# Mutating a minibinder against a Spo0E-like protein

The starting design was an 85-residue minibinder that laid two helices against a largely helical target, a Spo0E-like sporulation regulatory protein from Bacillaceae.

Target sequence: MGKASKEPIEQFRYIKKRIHMLNQVVESMEEEEVDINDLQHLTEMITQLQIKLARFKKDWESYK

Starting binder sequence: QNNKKLIKALKIILEFIEEKLEDDDEDDAEDVVYFILNFANLFKKKFDKEFVEMLEEFAKELEKGGKKAAPELIKIIKEYIKKNQ

Predicted complex (target, then binder):
Amino acid sequence: MGKASKEPIEQFRYIKKRIHMLNQVVESMEEEEVDINDLQHLTEMITQLQIKLARFKKDWESYK
Amino acid sequence: QNNKKLIKALKIILEFIEEKLEDDDEDDAEDVVYFILNFANLFKKKFDKEFVEMLEEFAKELEKGGKKAAPELIKIIKEYIKKNQ
């Protein structure tokens, strides 16, 4: 999917799926055992999603 | 045993992997690799050590070989879900 669909609806569905996955990850973490390493891994997952959103935003801006 | 949430997360991740590996793009493989690696590390104490090692190894193979490594990764995840449902 690197050069996956540039159609906004498909890109938005991708965003929804990624957020759904992150929610399941967070819901599976035990509140009493979360540490700095866990936070680092979660941060990395969120950063990867942010990078994807930035690319989608550029695509949508090019459509005018 | 307590891992119902974790199994649910695995099922959702499996759907993502299957969707992205049907696409013929290597950038999707990178997304899958990094997500799986972070997921495996977050929960390595909750999973069987052998399962975590297989996830990490196949994520690396996926990065190197693209979608050709994907069927075995999918199989490993499906078998784990079936056993632990």

All structures and binding effects here were computed, not measured. Binder helix 1 ran along the target from Tyr14 to Ser28, while helix 2 reached target His41, Met45 and Gln48. Binder Phe16, Phe35, Phe39, Leu42 and Phe43 covered a patch that included target Met21, Val25, Met29 and Met45. Each variant was made from, and compared with, the best design so far, called the working design. Mutations always refer to the binder.

## Phe16Tyr + Phe35Leu

Phe16Tyr + Phe35Leu was expected to reduce affinity sharply. Phe16 in helix 1 had lain against target Tyr14, Lys17, Arg18 and Met21, and Phe35 in helix 2 against Met21, Val25 and Met45. The variant had no reliable pose. Either the added hydroxyl or the lost ring could have been responsible.

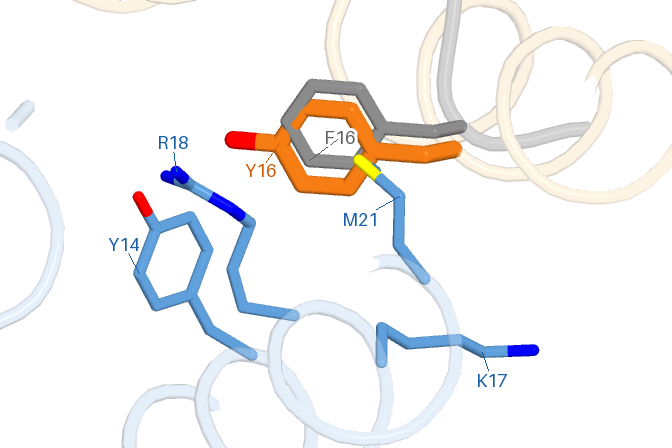
Phe16Tyr beside target Tyr14, Lys17, Arg18 and Met21, with the old side chain gray, the new one orange and target residues blue. These views use one predicted model apiece and draw its polar contacts as dashes; the text follows the consensus of the predictions, so the two can differ.

## Ile13Tyr

A large drop in affinity was predicted for Ile13Tyr. This helix 1 isoleucine had only grazed target Met21, yet the variant could not be placed with confidence. There was probably too little room for a ring.

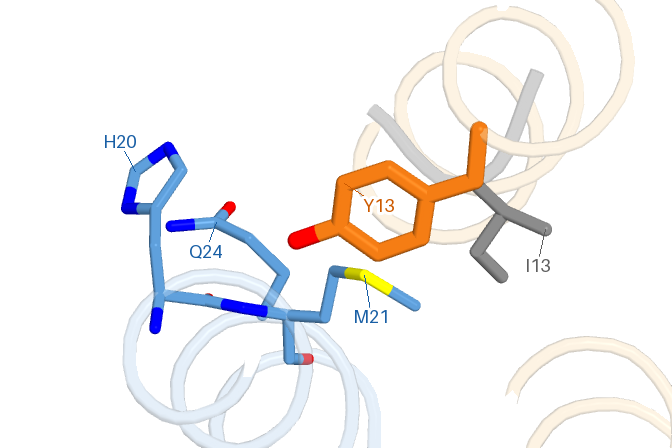
Ile13Tyr, laid onto the earlier pose, near target His20, Met21 and Gln24.

## Tyr34Asn + Leu42Ile

Tyr34Asn + Leu42Ile was expected to enhance affinity, and both helix 2 mutations entered the working design. Asn34 still met target Gln48, and Ile42 kept leucine's contacts with target Met29, Asp38, His41 and Met45. Binder Lys46 stopped packing against target Glu30. These contacts did not explain the gain.

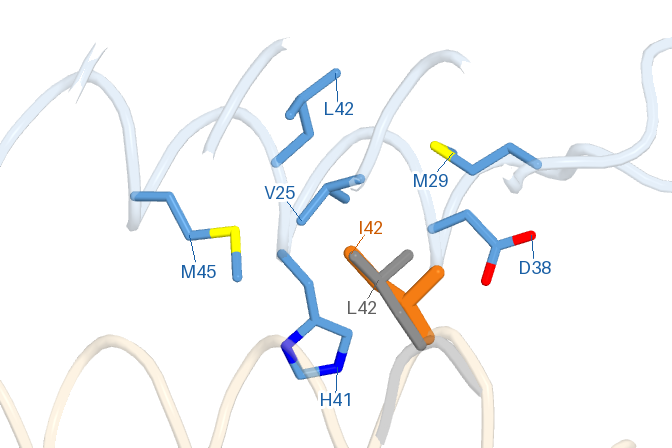
Leu42Ile among target Met29, Asp38, His41 and Met45.

## Asn34Arg + Asn38Leu

With Asn34Arg + Asn38Leu, expected affinity fell steeply. Asn34 had touched target Gln48, while Asn38, also in helix 2, had hydrogen-bonded to target His41 and rested against Glu44 and Met45. No dependable pose remained. Leucine's side chain cannot make that bond, though arginine may also have contributed.

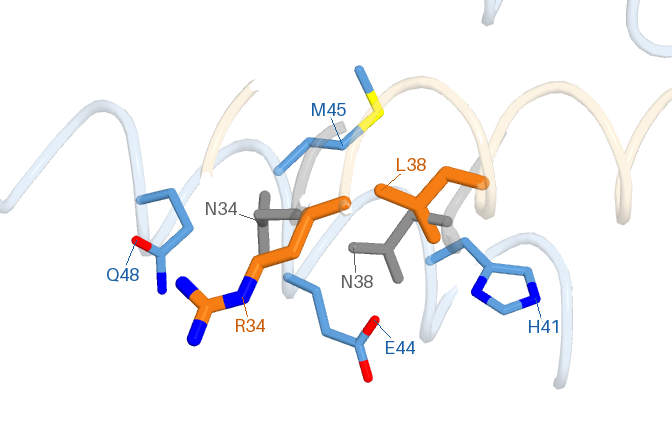
Asn34Arg and Asn38Leu near target His41, Glu44, Met45 and Gln48.

## Ile42Arg + Phe43Glu

Ile42Arg + Phe43Glu was expected to reduce affinity greatly. Ile42 had contacted target Met29, Asp38, His41 and Met45, and its neighbour Phe43 had covered Val25, Ser28 and Met29. The complex became uncertain, plausibly because burying charges against a largely nonpolar surface is costly.

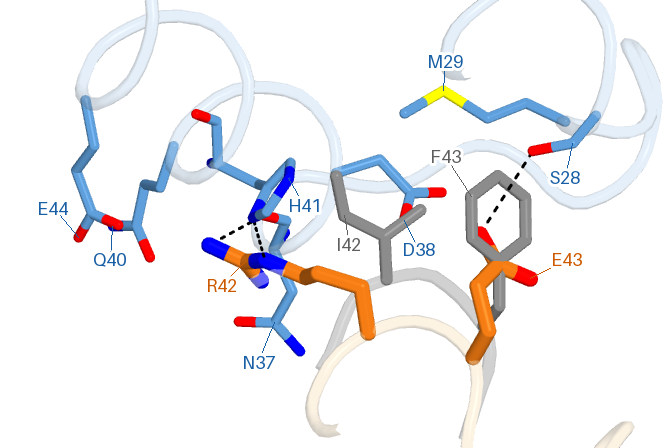
Ile42Arg and Phe43Glu near target Ser28, Met29, Asp38 and His41.

## Asn38Ile

Asn38Ile alone brought a large predicted loss of affinity. Isoleucine removed the amide that had bonded to target His41, and no convincing pose emerged. The site probably needed that polar group, or disliked branching close to the backbone.

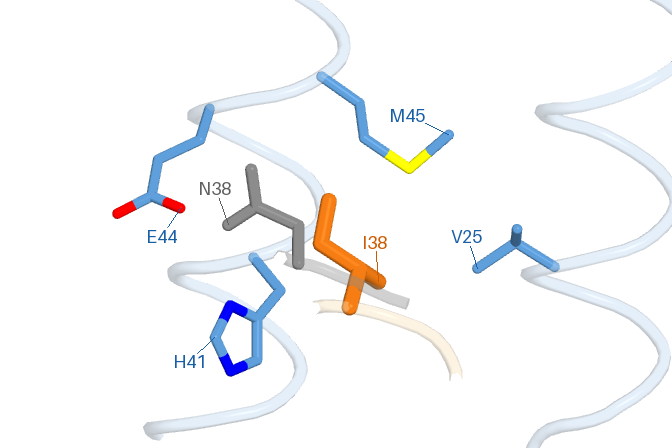
Asn38Ile beside target His41, Glu44 and Met45.

## Leu6Asn + Phe16Tyr

Affinity was expected to fall sharply with Leu6Asn + Phe16Tyr. Leu6 in helix 1 had packed against target Ser28, and Phe16 against Tyr14, Lys17, Arg18 and Met21. Again a Tyr16 variant lacked a reliable pose, casting suspicion on the hydroxyl, although this mutation was never tested alone.

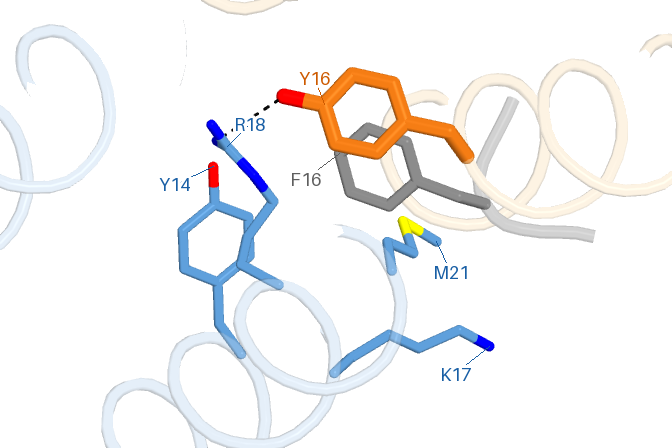
Phe16Tyr with target Tyr14, Lys17, Arg18 and Met21.

## Asp31Tyr + Phe43Met

Asp31Tyr + Phe43Met was expected to reduce affinity substantially. Asp31 in helix 2 had made a hydrogen bond to target Tyr14 and a salt bridge to Lys52, whereas tyrosine merely leaned on Arg18. Met43 kept target Ser28 and Met29 but lost Val25. New salt bridges from binder Lys45 to target Asp35 and Asp38 apparently could not compensate.

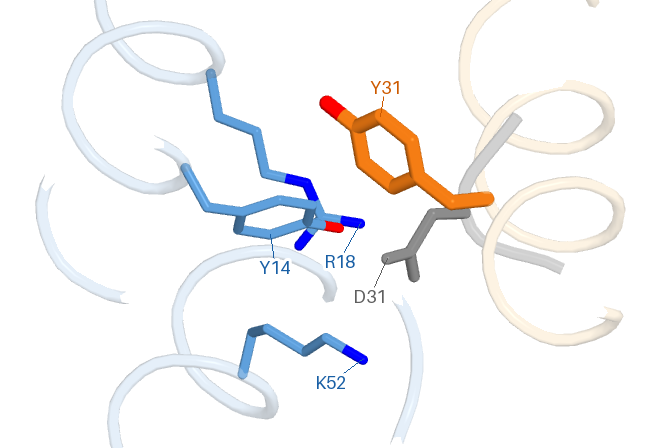
Asp31Tyr near target Tyr14, Arg18 and Lys52.

## Lys20Phe + Asp27Gln

Lower affinity was predicted for Lys20Phe + Asp27Gln. Lys20 in helix 1 had touched target Tyr14, but phenylalanine found no stable partner. Gln27 in helix 2 reached target Lys3 and hydrogen-bonded to the Ala4 backbone, where aspartate had made no lasting contact. Losing the Tyr14 contact or the negative charge may have outweighed this.

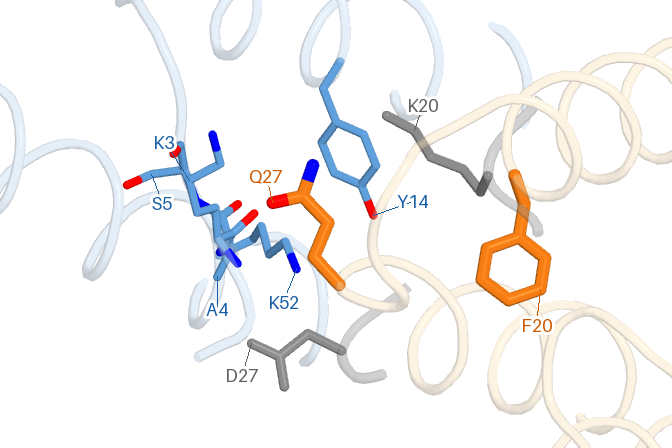
Lys20Phe and Asp27Gln near target Lys3, Ala4 and Tyr14.

## Lys8Asn + Phe43Gln

Lys8Asn + Phe43Gln was expected to reduce affinity markedly. Position 8 in helix 1 lost its faint contact with target Gln24. Gln43 traded packing on target Val25, Ser28 and Met29 for a hydrogen bond to Ser28, while binder Lys5 and Leu6 lost interactions with that serine. The polar bond was probably a poor substitute for the ring.

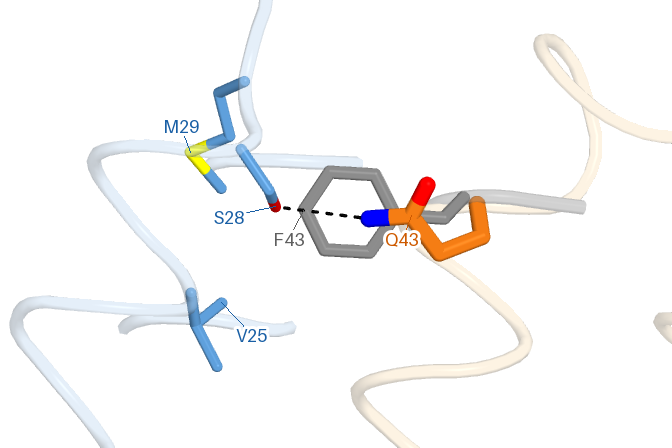
Phe43Gln beside target Val25, Ser28 and Met29.

## Ile12Ser

Ile12Ser was expected to enhance affinity and joined the working design. The helix 1 isoleucine had packed against target His20, Met21 and Gln24; serine instead hydrogen-bonded to Gln24. Binder Asp27 also gained a salt bridge to target Arg55. A small polar side chain may have let the helices settle more favorably.

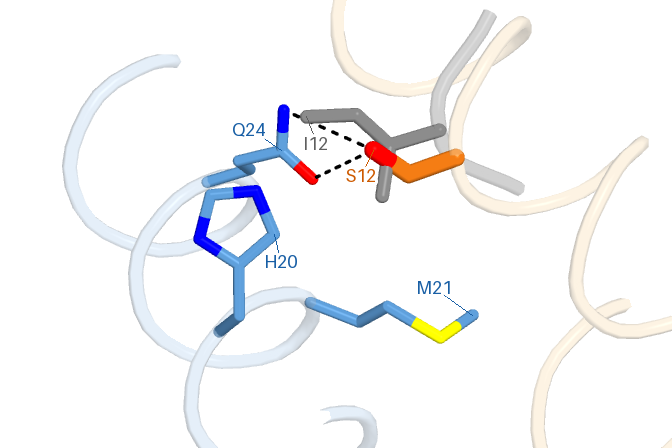
Ile12Ser beside target His20, Met21 and Gln24.

## Lys5Glu + Lys8Ile

For Lys5Glu + Lys8Ile, expected affinity declined. Position 5 in helix 1 stayed against target Ser28 but exchanged a hydrogen bond to the Glu27 backbone for a backbone bond with Ser28. Position 8 lost its backbone hydrogen bond to target Gln24. Repulsion between binder Glu5 and target Glu27 was one plausible cause.

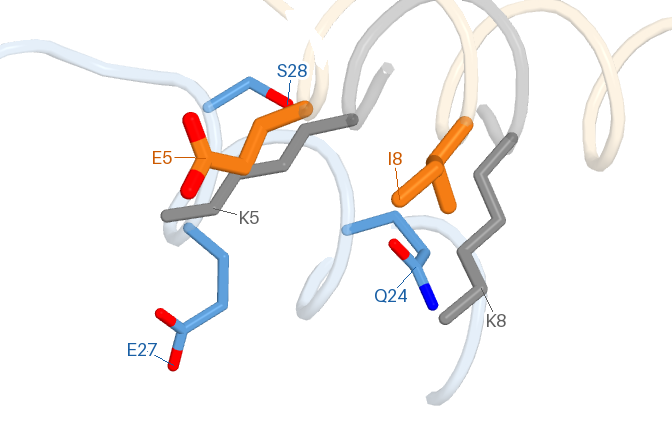
Lys5Glu and Lys8Ile near target Gln24, Glu27 and Ser28.

## Phe35Tyr + Phe39Tyr

Phe35Tyr + Phe39Tyr was expected to reduce affinity severely. Both helix 2 rings had contacted target Val25, with Phe35 also reaching Met21 and Met45. No trustworthy pose was found, perhaps because hydroxyls lacked room or bonding partners on this greasy patch.

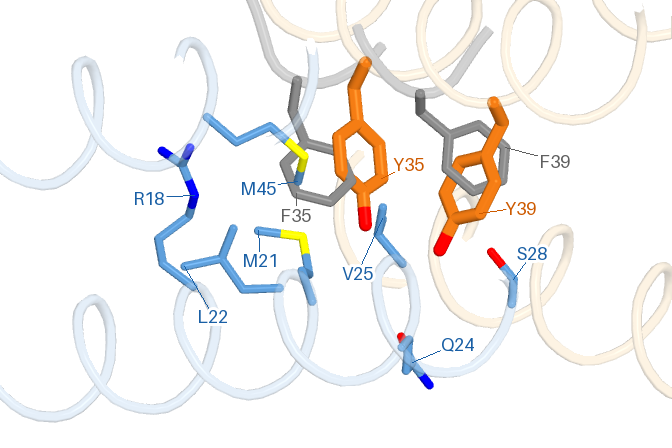
Phe35Tyr and Phe39Tyr near target Met21, Val25 and Met45.

## Ile13Arg

Predicted affinity dropped steeply with Ile13Arg. A long, charged side chain replaced one that had just brushed target Met21, and the pose became uncertain. As with tyrosine, crowding was a likely cause.

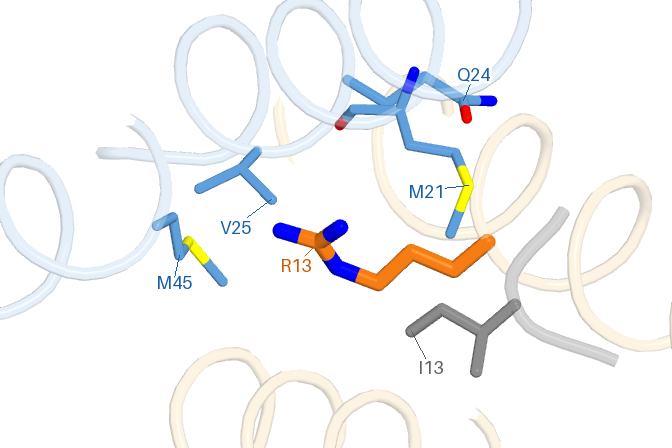
Ile13Arg, laid onto the earlier pose, near target Met21, Gln24 and Val25.

## Ile42His

Ile42His was expected to reduce affinity greatly. Isoleucine had sat against target Met29, Asp38 and His41, but histidine gave no reliable complex. A flat, polar ring presumably fitted poorly where leucine and isoleucine had served.

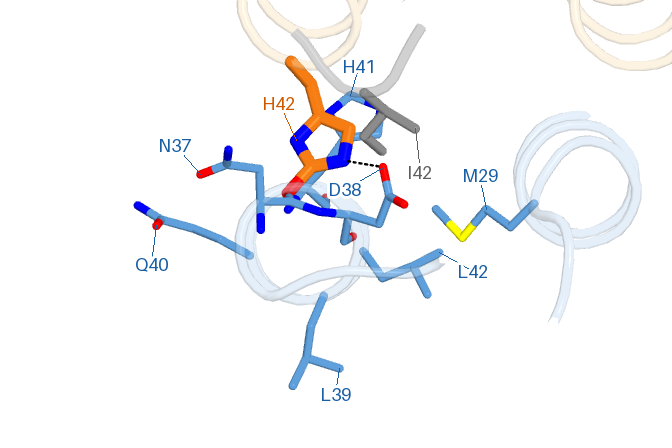
Ile42His among target Met29, Asp38 and His41.

## Phe39Met + Ile42Thr

Much weaker binding was predicted for Phe39Met + Ile42Thr. The ring on target Val25 became a flexible chain, and the residue facing Met29, Asp38 and His41 became smaller and more polar. The pose was unresolved, and either change could have undermined the nonpolar packing.

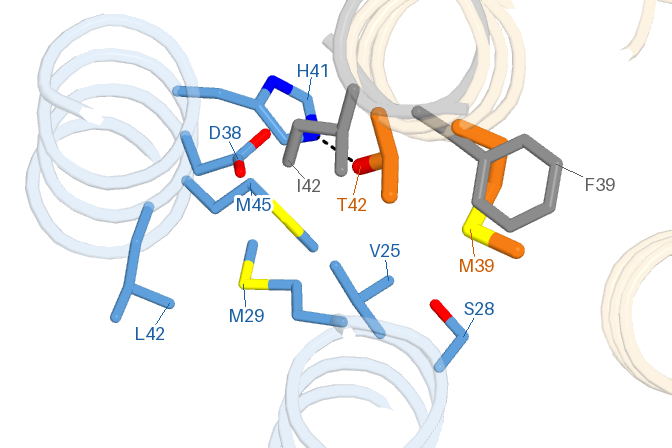
Phe39Met and Ile42Thr near target Val25, Met29, Asp38 and His41.

## Glu19Gln + Asn38Thr

Glu19Gln + Asn38Thr was expected to reduce affinity considerably. Neutralizing position 19 in helix 1 removed its salt bridge to target Lys17. Thr38 still touched target His41 and Met45 but made no hydrogen bond. Binder Asp27, Asn34 and Phe35 also lost target Arg55, Gln48 and Val25, respectively, suggesting a wider loosening.

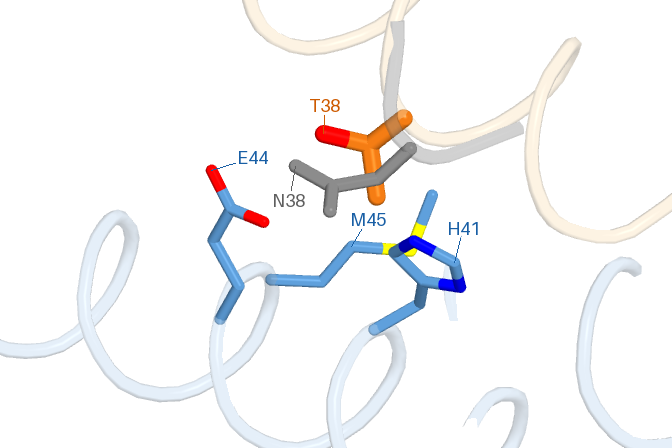
Asn38Thr beside target His41, Glu44 and Met45.

## Asn2Leu + Phe16Trp

Asn2Leu + Phe16Trp was expected to enhance affinity, and both mutations were kept. Position 2, in a loop, gave up its hydrogen bond to target Glu30. Trp16 retained target Tyr14, Arg18 and Met21 but not Lys17. Binder Lys5 gained a salt bridge to target Glu27 and Ser12 reached Met21, while Phe39 left Val25. The broader ring may have improved the fit, but its effect was not isolated.

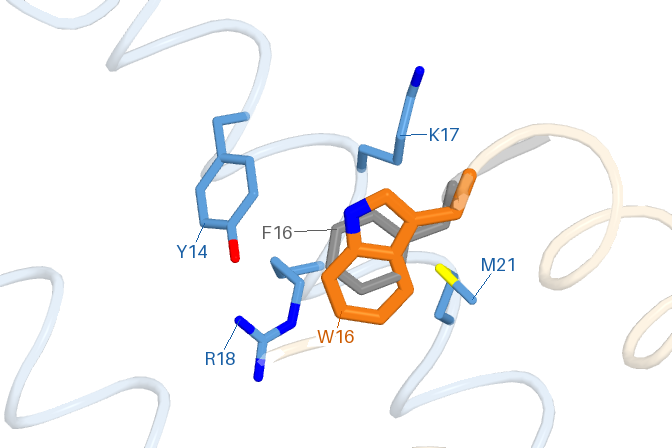
Phe16Trp beside target Tyr14, Lys17, Arg18 and Met21.

## Ser12Tyr + Ile13Trp

A large loss of affinity was expected from Ser12Tyr + Ile13Trp. Tyr12 packed on target His20, Met21 and Gln24 without serine's hydrogen bond, while Trp13 contacted Met21 and Val25 and bonded to Gln24. However, binder Lys5, Leu6 and Lys8 lost interactions with target Glu27, Ser28 and Gln24, respectively. The bulky rings may have levered the start of helix 1 away.

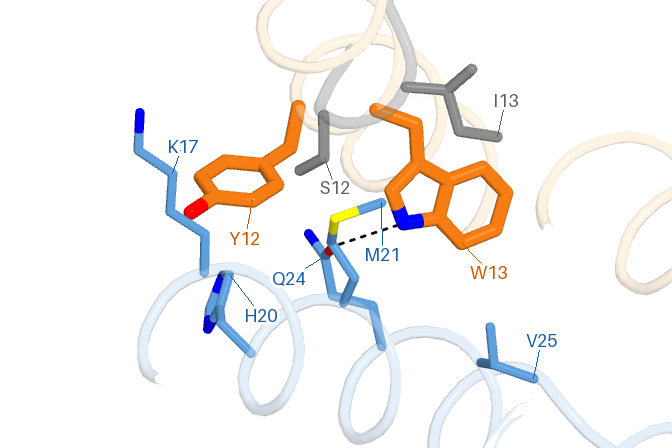
Ser12Tyr and Ile13Trp near target His20, Met21, Gln24 and Val25.

## What the predictions favor

The best design carried Asn2Leu + Ile12Ser + Phe16Trp + Tyr34Asn + Leu42Ile. Its interface was modelled with confidence, and its expected affinity was far above that of the starting design.

Final binder sequence: QLNKKLIKALKSILEWIEEKLEDDDEDDAEDVVNFILNFANIFKKKFDKEFVEMLEEFAKELEKGGKKAAPELIKIIKEYIKKNQ

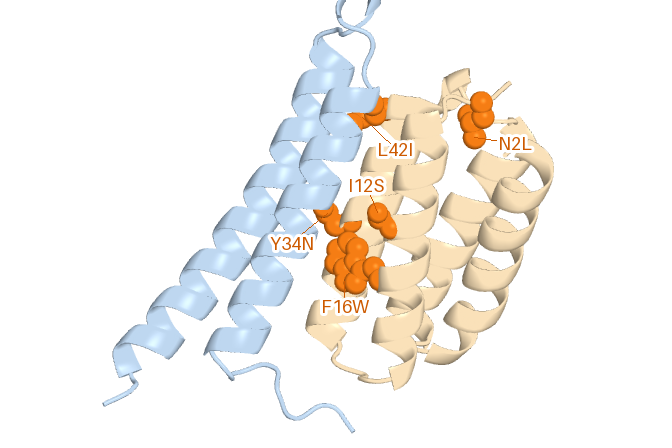
The final complex, with the target pale blue, the binder pale orange and side chains that differ from the start as orange spheres.

The predictions favor a nonpolar centre: binder Trp16 against target Tyr14, Arg18 and Met21, Phe35 and Phe43 over the Met21, Val25, Met29 and Met45 patch, and aliphatic Ile42 between Met29 and His41. Around it, they favor small hydrogen-bonding residues, with binder Ser12 facing target Gln24 and Asn38 facing His41. Complementary charges complete the rim: binder Lys5 with target Glu27, Glu19 with Lys17, Asp27 with Arg55, Asp31 with Arg18 and Lys52, and Lys46 with Glu30.

The clearest things to avoid, each tested alone, are tyrosine or arginine at binder position 13, isoleucine at 38 and histidine at 42. Paired mutations also argue, less directly, against tyrosine at 12, 16, 35 or 39, replacing Phe43, and removing the rim's charges.